Swapping side chains on a minibinder for a Verrucomicrobiota protein

The target is a putative restriction endonuclease domain-containing protein from Verrucomicrobiota, or possibly one domain of it: MNALHDLPIIKNQTAFNLARWAELCADPLWTDIEGKIETDRYGQIIMNPPADPAHGGQQADLTLLLSKFAPIGKIIVECPISTSEGVKVPDLVWASKKRFAGIGGKAALTAAPEICIEVLSPSNTRNEIEAKRRLYFAAGASEVWLCERDGHVRFFLKTSPSRAARKSLLCPEMPGKILG

The starting design is a 64-residue minibinder: MKRKPNLPAVTDGTSIPASRNVTVENLEAEFERFLKEHDPEEPHFDWLVKLFEKLIEKLKEKNK

The two are predicted to dock like this:
Amino acid sequence: MNALHDLPIIKNQTAFNLARWAELCADPLWTDIEGKIETDRYGQIIMNPPADPAHGGQQADLTLLLSKFAPIGKIIVECPISTSEGVKVPDLVWASKKRFAGIGGKAALTAAPEICIEVLSPSNTRNEIEAKRRLYFAAGASEVWLCERDGHVRFFLKTSPSRAARKSLLCPEMPGKILG
Amino acid sequence: MKRKPNLPAVTDGTSIPASRNVTVENLEAEFERFLKEHDPEEPHFDWLVKLFEKLIEKLKEKNK
């Protein structure tokens, strides 16, 4: 636990995030545990429990649908992204080749891909999800998708980030509900 | 004192301490606080117990 006066002074949040993430990825203490790691803006570790099979199935279904309906680009599962509040790891992303060339190549992406997707689990709170949506848009995402437990997919666009749209602009053929 | 640890997905100011200063003593203290402050019936309680025990065990092995 850091006291306030012990917290790091951060001049370049992205550079700090990338260095910290590389440090964590190299440490067997953290790479050998079950669950998902993220960081806060000060590099403290946030632990999330392992996903259940329903979450994994929805993530797989969305990956296949992105492969079918997204433009040519990169699909990345469990993709670490630098944000103003640390490194966050959306369940699924799609990046154009042009965007990926500019943000990839390190242990985490330096900014958000065009599409960031969260598959909800019972442990997610409304506040957590809203905060991540804002962070992904601030990090450069064009769209943020939420896949609810019942399979409904909510599309949030950067032009109206607090209000779900009926369709994705980047993937207009993407269905609004998966599996049932 | 900060608010007691909860499940990592509920990050109300709680997290496992930063890795650079993660020691056996710090983890044991946080684990003891977690056990005193959390109800065994809470979601993911057993996962957190196993996580703390695994991390403490691994760190002890590293420090041999």

The site on the target includes a strand from Q44 to N48, followed by P49 and P50. It also takes in a stretch where hydrophobic L29, W30 and I33 mix with acidic D27, D32 and E34, along with the N-terminal loop and a patch at S123 and E128. All structures and outcomes here are computed predictions, untested by experiment.

Each candidate is made from the baseline, the best design so far, and compared with it. The first baseline is the starting design, which the model cannot place on the target with confidence.

The first candidate is S19->N/W47->E, changing a binder loop and helix 2, where neither old residue has contacts we can trust. Computed binding stays about level. The placement remains uncertain, so there is no structural explanation to offer.

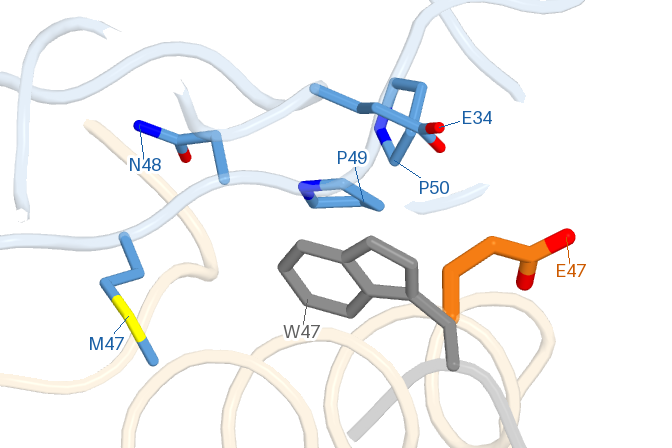
W47->E near target E34 and M47 to P50, with the old side chain in gray, the new one in orange and target residues in blue. Dashes in these pictures mark polar contacts in a single prediction; the text follows the consensus of the predictions, so the two can differ.

S19->K/W47->M puts a positive charge and a flexible hydrophobic side chain at the same two positions. This candidate is less likely to bind, by the model. It too lacks a reliable pose that could tell us why.

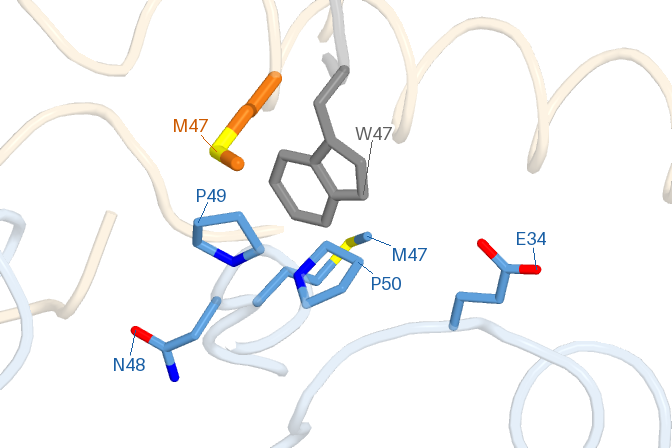
W47->M, with target E34 and M47 to P50.

I16->L/F45->H alters binder strand 2 and helix 2, again with no known contacts to begin from. Predicted binding hardly moves, and the binder still finds no definite seat.

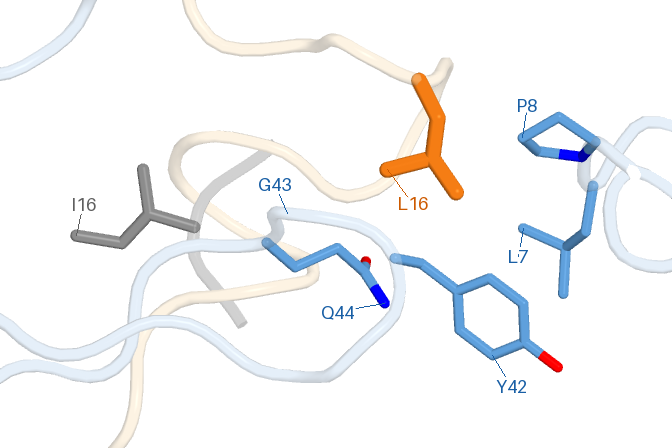
I16->L near target L7, P8 and Y42 to Q44, with the old binder laid onto the new pose.

A18->V/K62->R enlarges a strand 2 side chain and exchanges one positive residue for another in helix 2. Neither has an established partner. The pair is predicted to strengthen binding and becomes the baseline. A confident pose emerges: binder V18 makes a backbone hydrogen bond with target I45 and rests against M47, while binder R62 forms a salt bridge with target D27. Valine's preference for strands and arginine's reach could both help, though their shares cannot be separated.

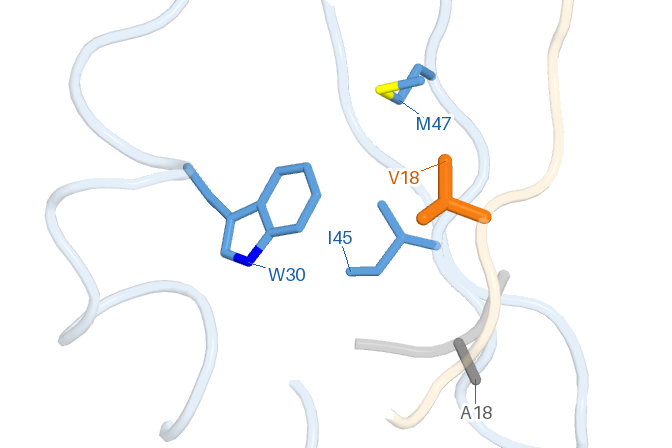
A18->V with target W30, I45 and M47, the old binder laid onto the new pose.

In D12->T/L55->Y, the binder's loop aspartate starts next to the similarly charged target E128, and its helix 2 leucine sits against target L29 and W30. Computed binding goes down, and the pose becomes uncertain. Tyrosine may be too bulky or polar for that hydrophobic patch, but either swap could be responsible.

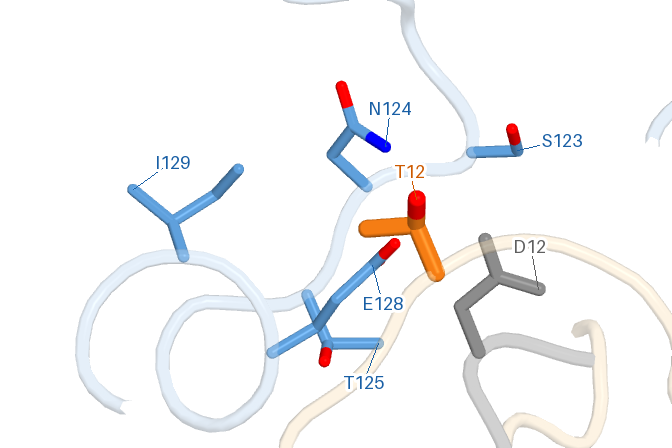
D12->T near target S123, N124 and E128, with the variant laid onto the earlier pose.

D12->H changes only that aspartate beside target E128. The model finds binding about as likely as before, so the baseline stays. Histidine still touches E128, without the charge repulsion, which suggests that the repulsion costs little. It also casts some suspicion on L55->Y in the previous candidate, although threonine was not tested alone.

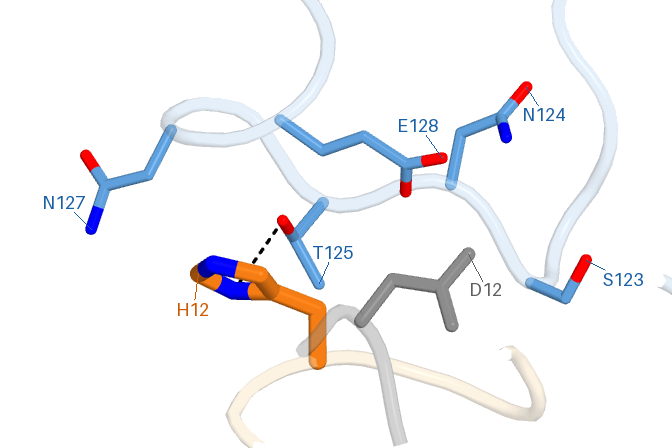
D12->H, with target S123, N124, T125, N127 and E128.

Next is R20->V/W47->F. The binder's R20, in a loop, has a backbone hydrogen bond to the target's own R20 and lies against target G43 and Q44. Binder W47 covers target N48, P49 and P50. These swaps are predicted to weaken binding, and no dependable pose remains. A smaller ring may cover the prolines less well, or valine may fall short of the arginine's contacts.

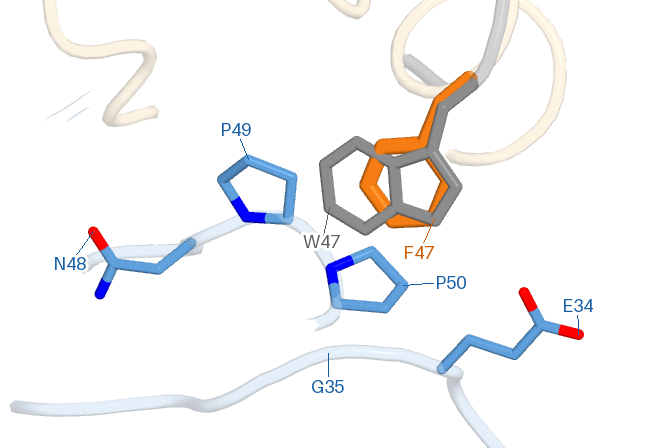
W47->F, with target E34, G35 and N48 to P50.

R20->V/L51->Y pairs the same loop swap with a change to a helix 2 leucine that contacts target I33 and M47. Computed binding falls, and the placement is again unreliable. The shared R20->V could explain both results, but a tyrosine crowding the hydrophobic surface is also plausible.

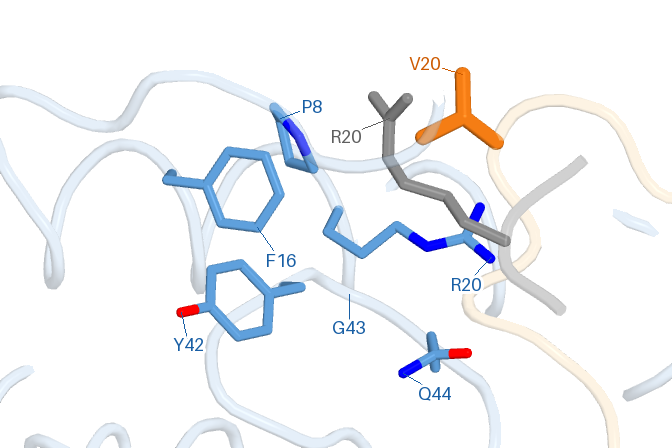
R20->V near target R20, G43 and Q44, with the variant laid onto the earlier pose.

T14->K/I16->L replaces a loop threonine that touches target P49 and hydrogen bonds to S123, plus a strand 2 isoleucine that leans on target M47 and pairs with its backbone. This candidate is far more likely to bind, by the model, and both swaps join the baseline. Binder K14 keeps the P49 contact, hydrogen bonds to the backbone of S123 and adds a salt bridge with target E128. Binder L16 keeps the backbone pairing.

The pose also shifts: binder W47 gains a hydrogen bond to the backbone of target E34, and binder L55 and R62 reach target I33 and L29 respectively, while binder R20 gives up its backbone hydrogen bond. The new charge pair is an appealing explanation, but the leucine may contribute too.

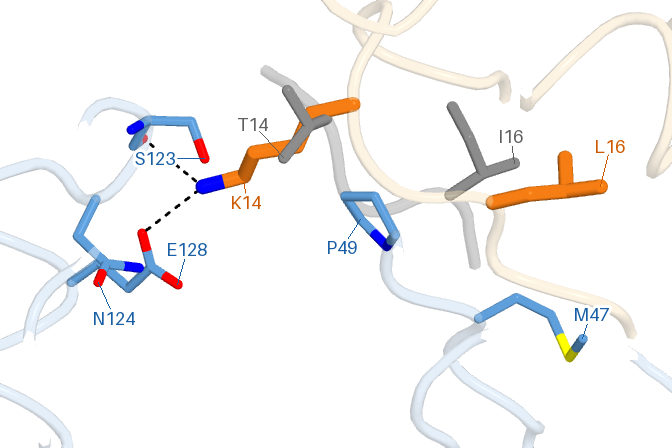
T14->K/I16->L, with target M47, P49, S123, N124 and E128.

S15->F/N21->Q changes a strand 2 serine that hydrogen bonds to target N48, and a loop asparagine with no consistent partner. Computed binding drops sharply. Binder F15 only grazes target I45 to M47, and binder Q21 finds no lasting contact. The binder moves, losing the backbone bonds from its L16 and V18 to the target strand. A large ring in place of the small polar serine probably disrupts that pairing.

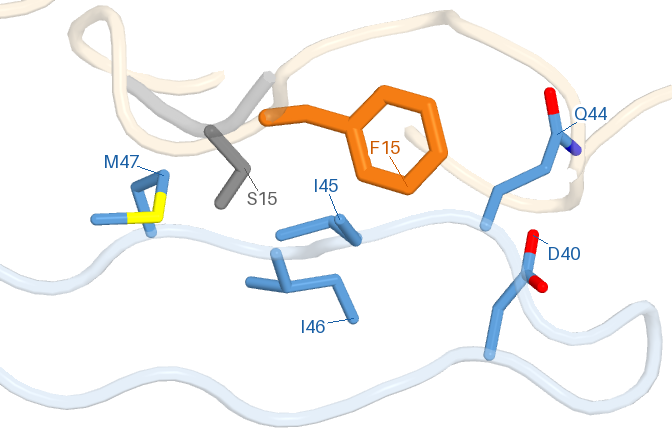
S15->F near target D40 and Q44 to M47, with the old binder laid onto the new pose.

L7->I/K14->N alters a binder loop leucine that rests on the target's L7, along with the lysine that reaches target S123 and E128. The model predicts much weaker binding. Binder I7 holds no steady contact, and binder N14 merely brushes target M47 and P49. Asparagine is short and neutral, so it cannot keep the salt bridge, though the loss at either position could matter.

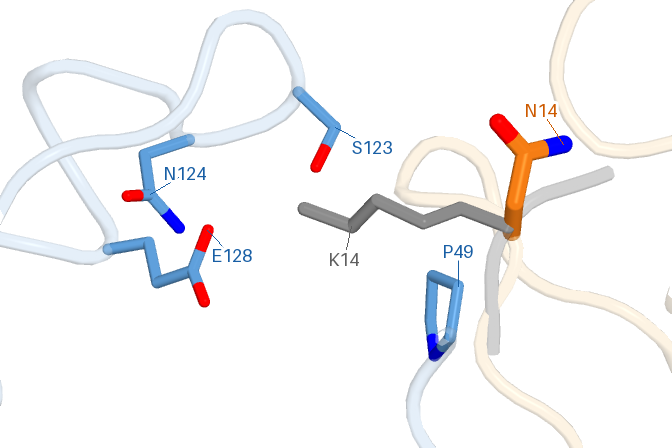
K14->N, with target P49, S123, N124 and E128.

P5->F/S19->N involves two binder loop residues with only light contacts, the proline to target L4 and L7 and the serine to target Q44. By the model, binding becomes far less likely. Binder F5 skims target H5 and binder N19 settles against Q44, but the pose shifts and binder W47 loses its hydrogen bond to target E34. These contacts do not readily explain so large a fall; perhaps proline helps shape its loop.

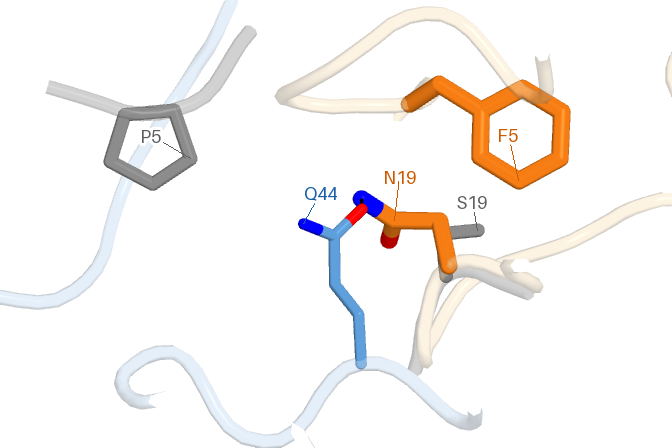
P5->F/S19->N with target Q44, the old binder laid onto the new pose.

L7->I/K14->T returns to the leucine on target L7 and the lysine on target S123 and E128, this time restoring the original threonine. Computed binding goes down steeply. Binder T14 touches S123 without a hydrogen bond or the bridge to E128, and binder I7 again drifts out of contact. Because both lysine replacements come with L7->I, neither isolates the lysine's value.

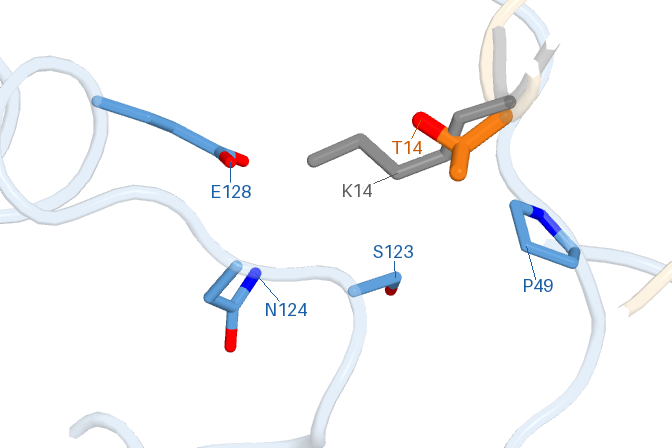
K14->T, with target P49, S123, N124 and E128.

L7->H changes just the binder leucine that meets target L7. It is predicted to weaken binding greatly. Histidine makes no stable contact, the pose moves, and binder K14, S15 and W47 lose their hydrogen bonds to target S123, N48 and E34. The leucine seems to help position the binder well beyond its own small contact.

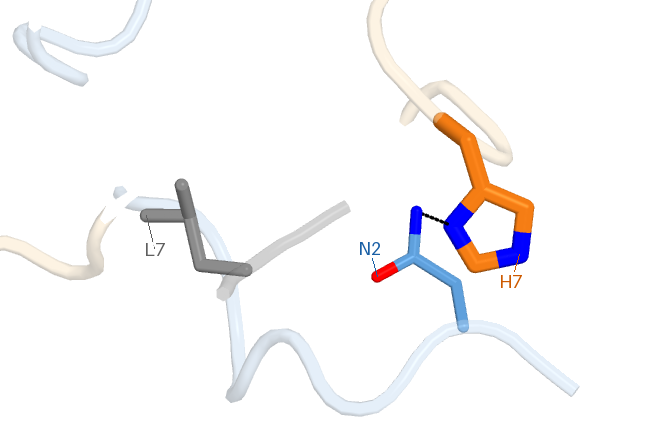
L7->H with target N2, the old binder laid onto the new pose.

L7->Y/L16->V replaces that same leucine and the one paired with the backbone of target M47. The candidate is much less likely to bind, according to the model. Binder Y7 has no regular partner, while binder V16 touches M47 but lacks the backbone bond. In the shifted pose, binder K14 and W47 lose hydrogen bonds too. Isoleucine, histidine and tyrosine all lose the contact at binder position 7, hinting that leucine's shape matters as well as its hydrophobicity.

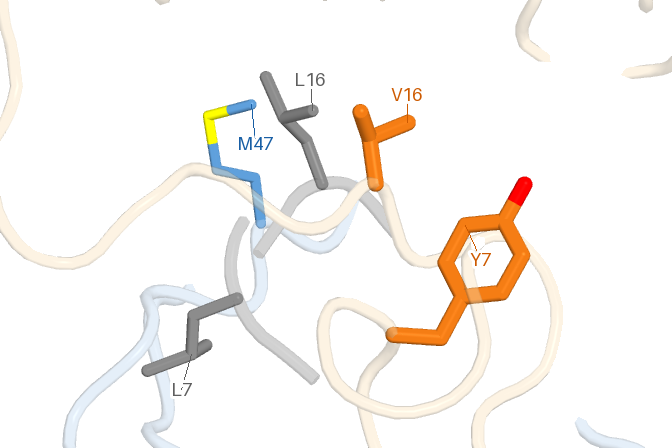
L7->Y/L16->V with target M47, the old binder laid onto the new pose.

P17->V swaps a strand 2 proline that makes only glancing contact with target I45 and I46. Computed binding goes up by a wide margin, and this becomes the baseline. Binder V17 fits against target Q44 and I46. Its neighbors L16 and V18 gain packing with target M47 and I45 respectively, and binder N6 meets target L7. Proline constrains the backbone and lacks an amide hydrogen, so valine probably allows a more regular strand while adding hydrophobic contact.

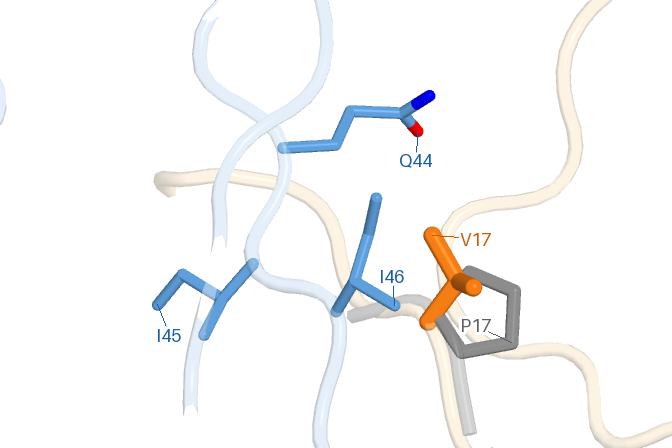
P17->V, with target Q44, I45 and I46.

The best design overall carries T14->K/I16->L/P17->V/A18->V/K62->R. It has a confidently modelled interface and is predicted to be far more likely to bind than the start: MKRKPNLPAVTDGKSLVVSRNVTVENLEAEFERFLKEHDPEEPHFDWLVKLFEKLIEKLKERNK

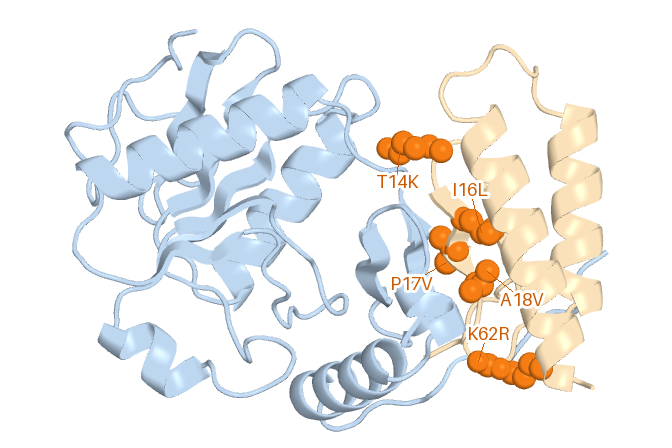
The whole final complex, with the target in pale blue, the binder in pale orange and side chains that differ from the start as orange spheres.

The predictions favor a binder strand that pairs with the target's backbone at I45 and M47. That means hydrophobic, strand-compatible residues at binder positions 16 to 18, here leucine, valine and valine, preceded by a small polar S15 for target N48. Valine at 17 is the only gain traced to a single swap.

Beside the strand, the favored design lays binder W47 over target P49 and P50, and binder L51 and L55 over the hydrophobic surface of target L29, W30, I33 and M47. Long positive side chains meet the target's acids: binder K14 with E128, K58 with D32 and R62 with D27. Binder position 12 accepts either aspartate or histidine.

The predictions argue most directly against proline at binder position 17 and histidine at 7, where leucine is best kept even though it has no steady target contact in the final model. With less certainty, because the swaps came in pairs, they also disfavor aromatic rings at binder positions 5, 15, 51 and 55, a short neutral residue at 14, valine at 16 or 20, and a smaller ring in place of W47.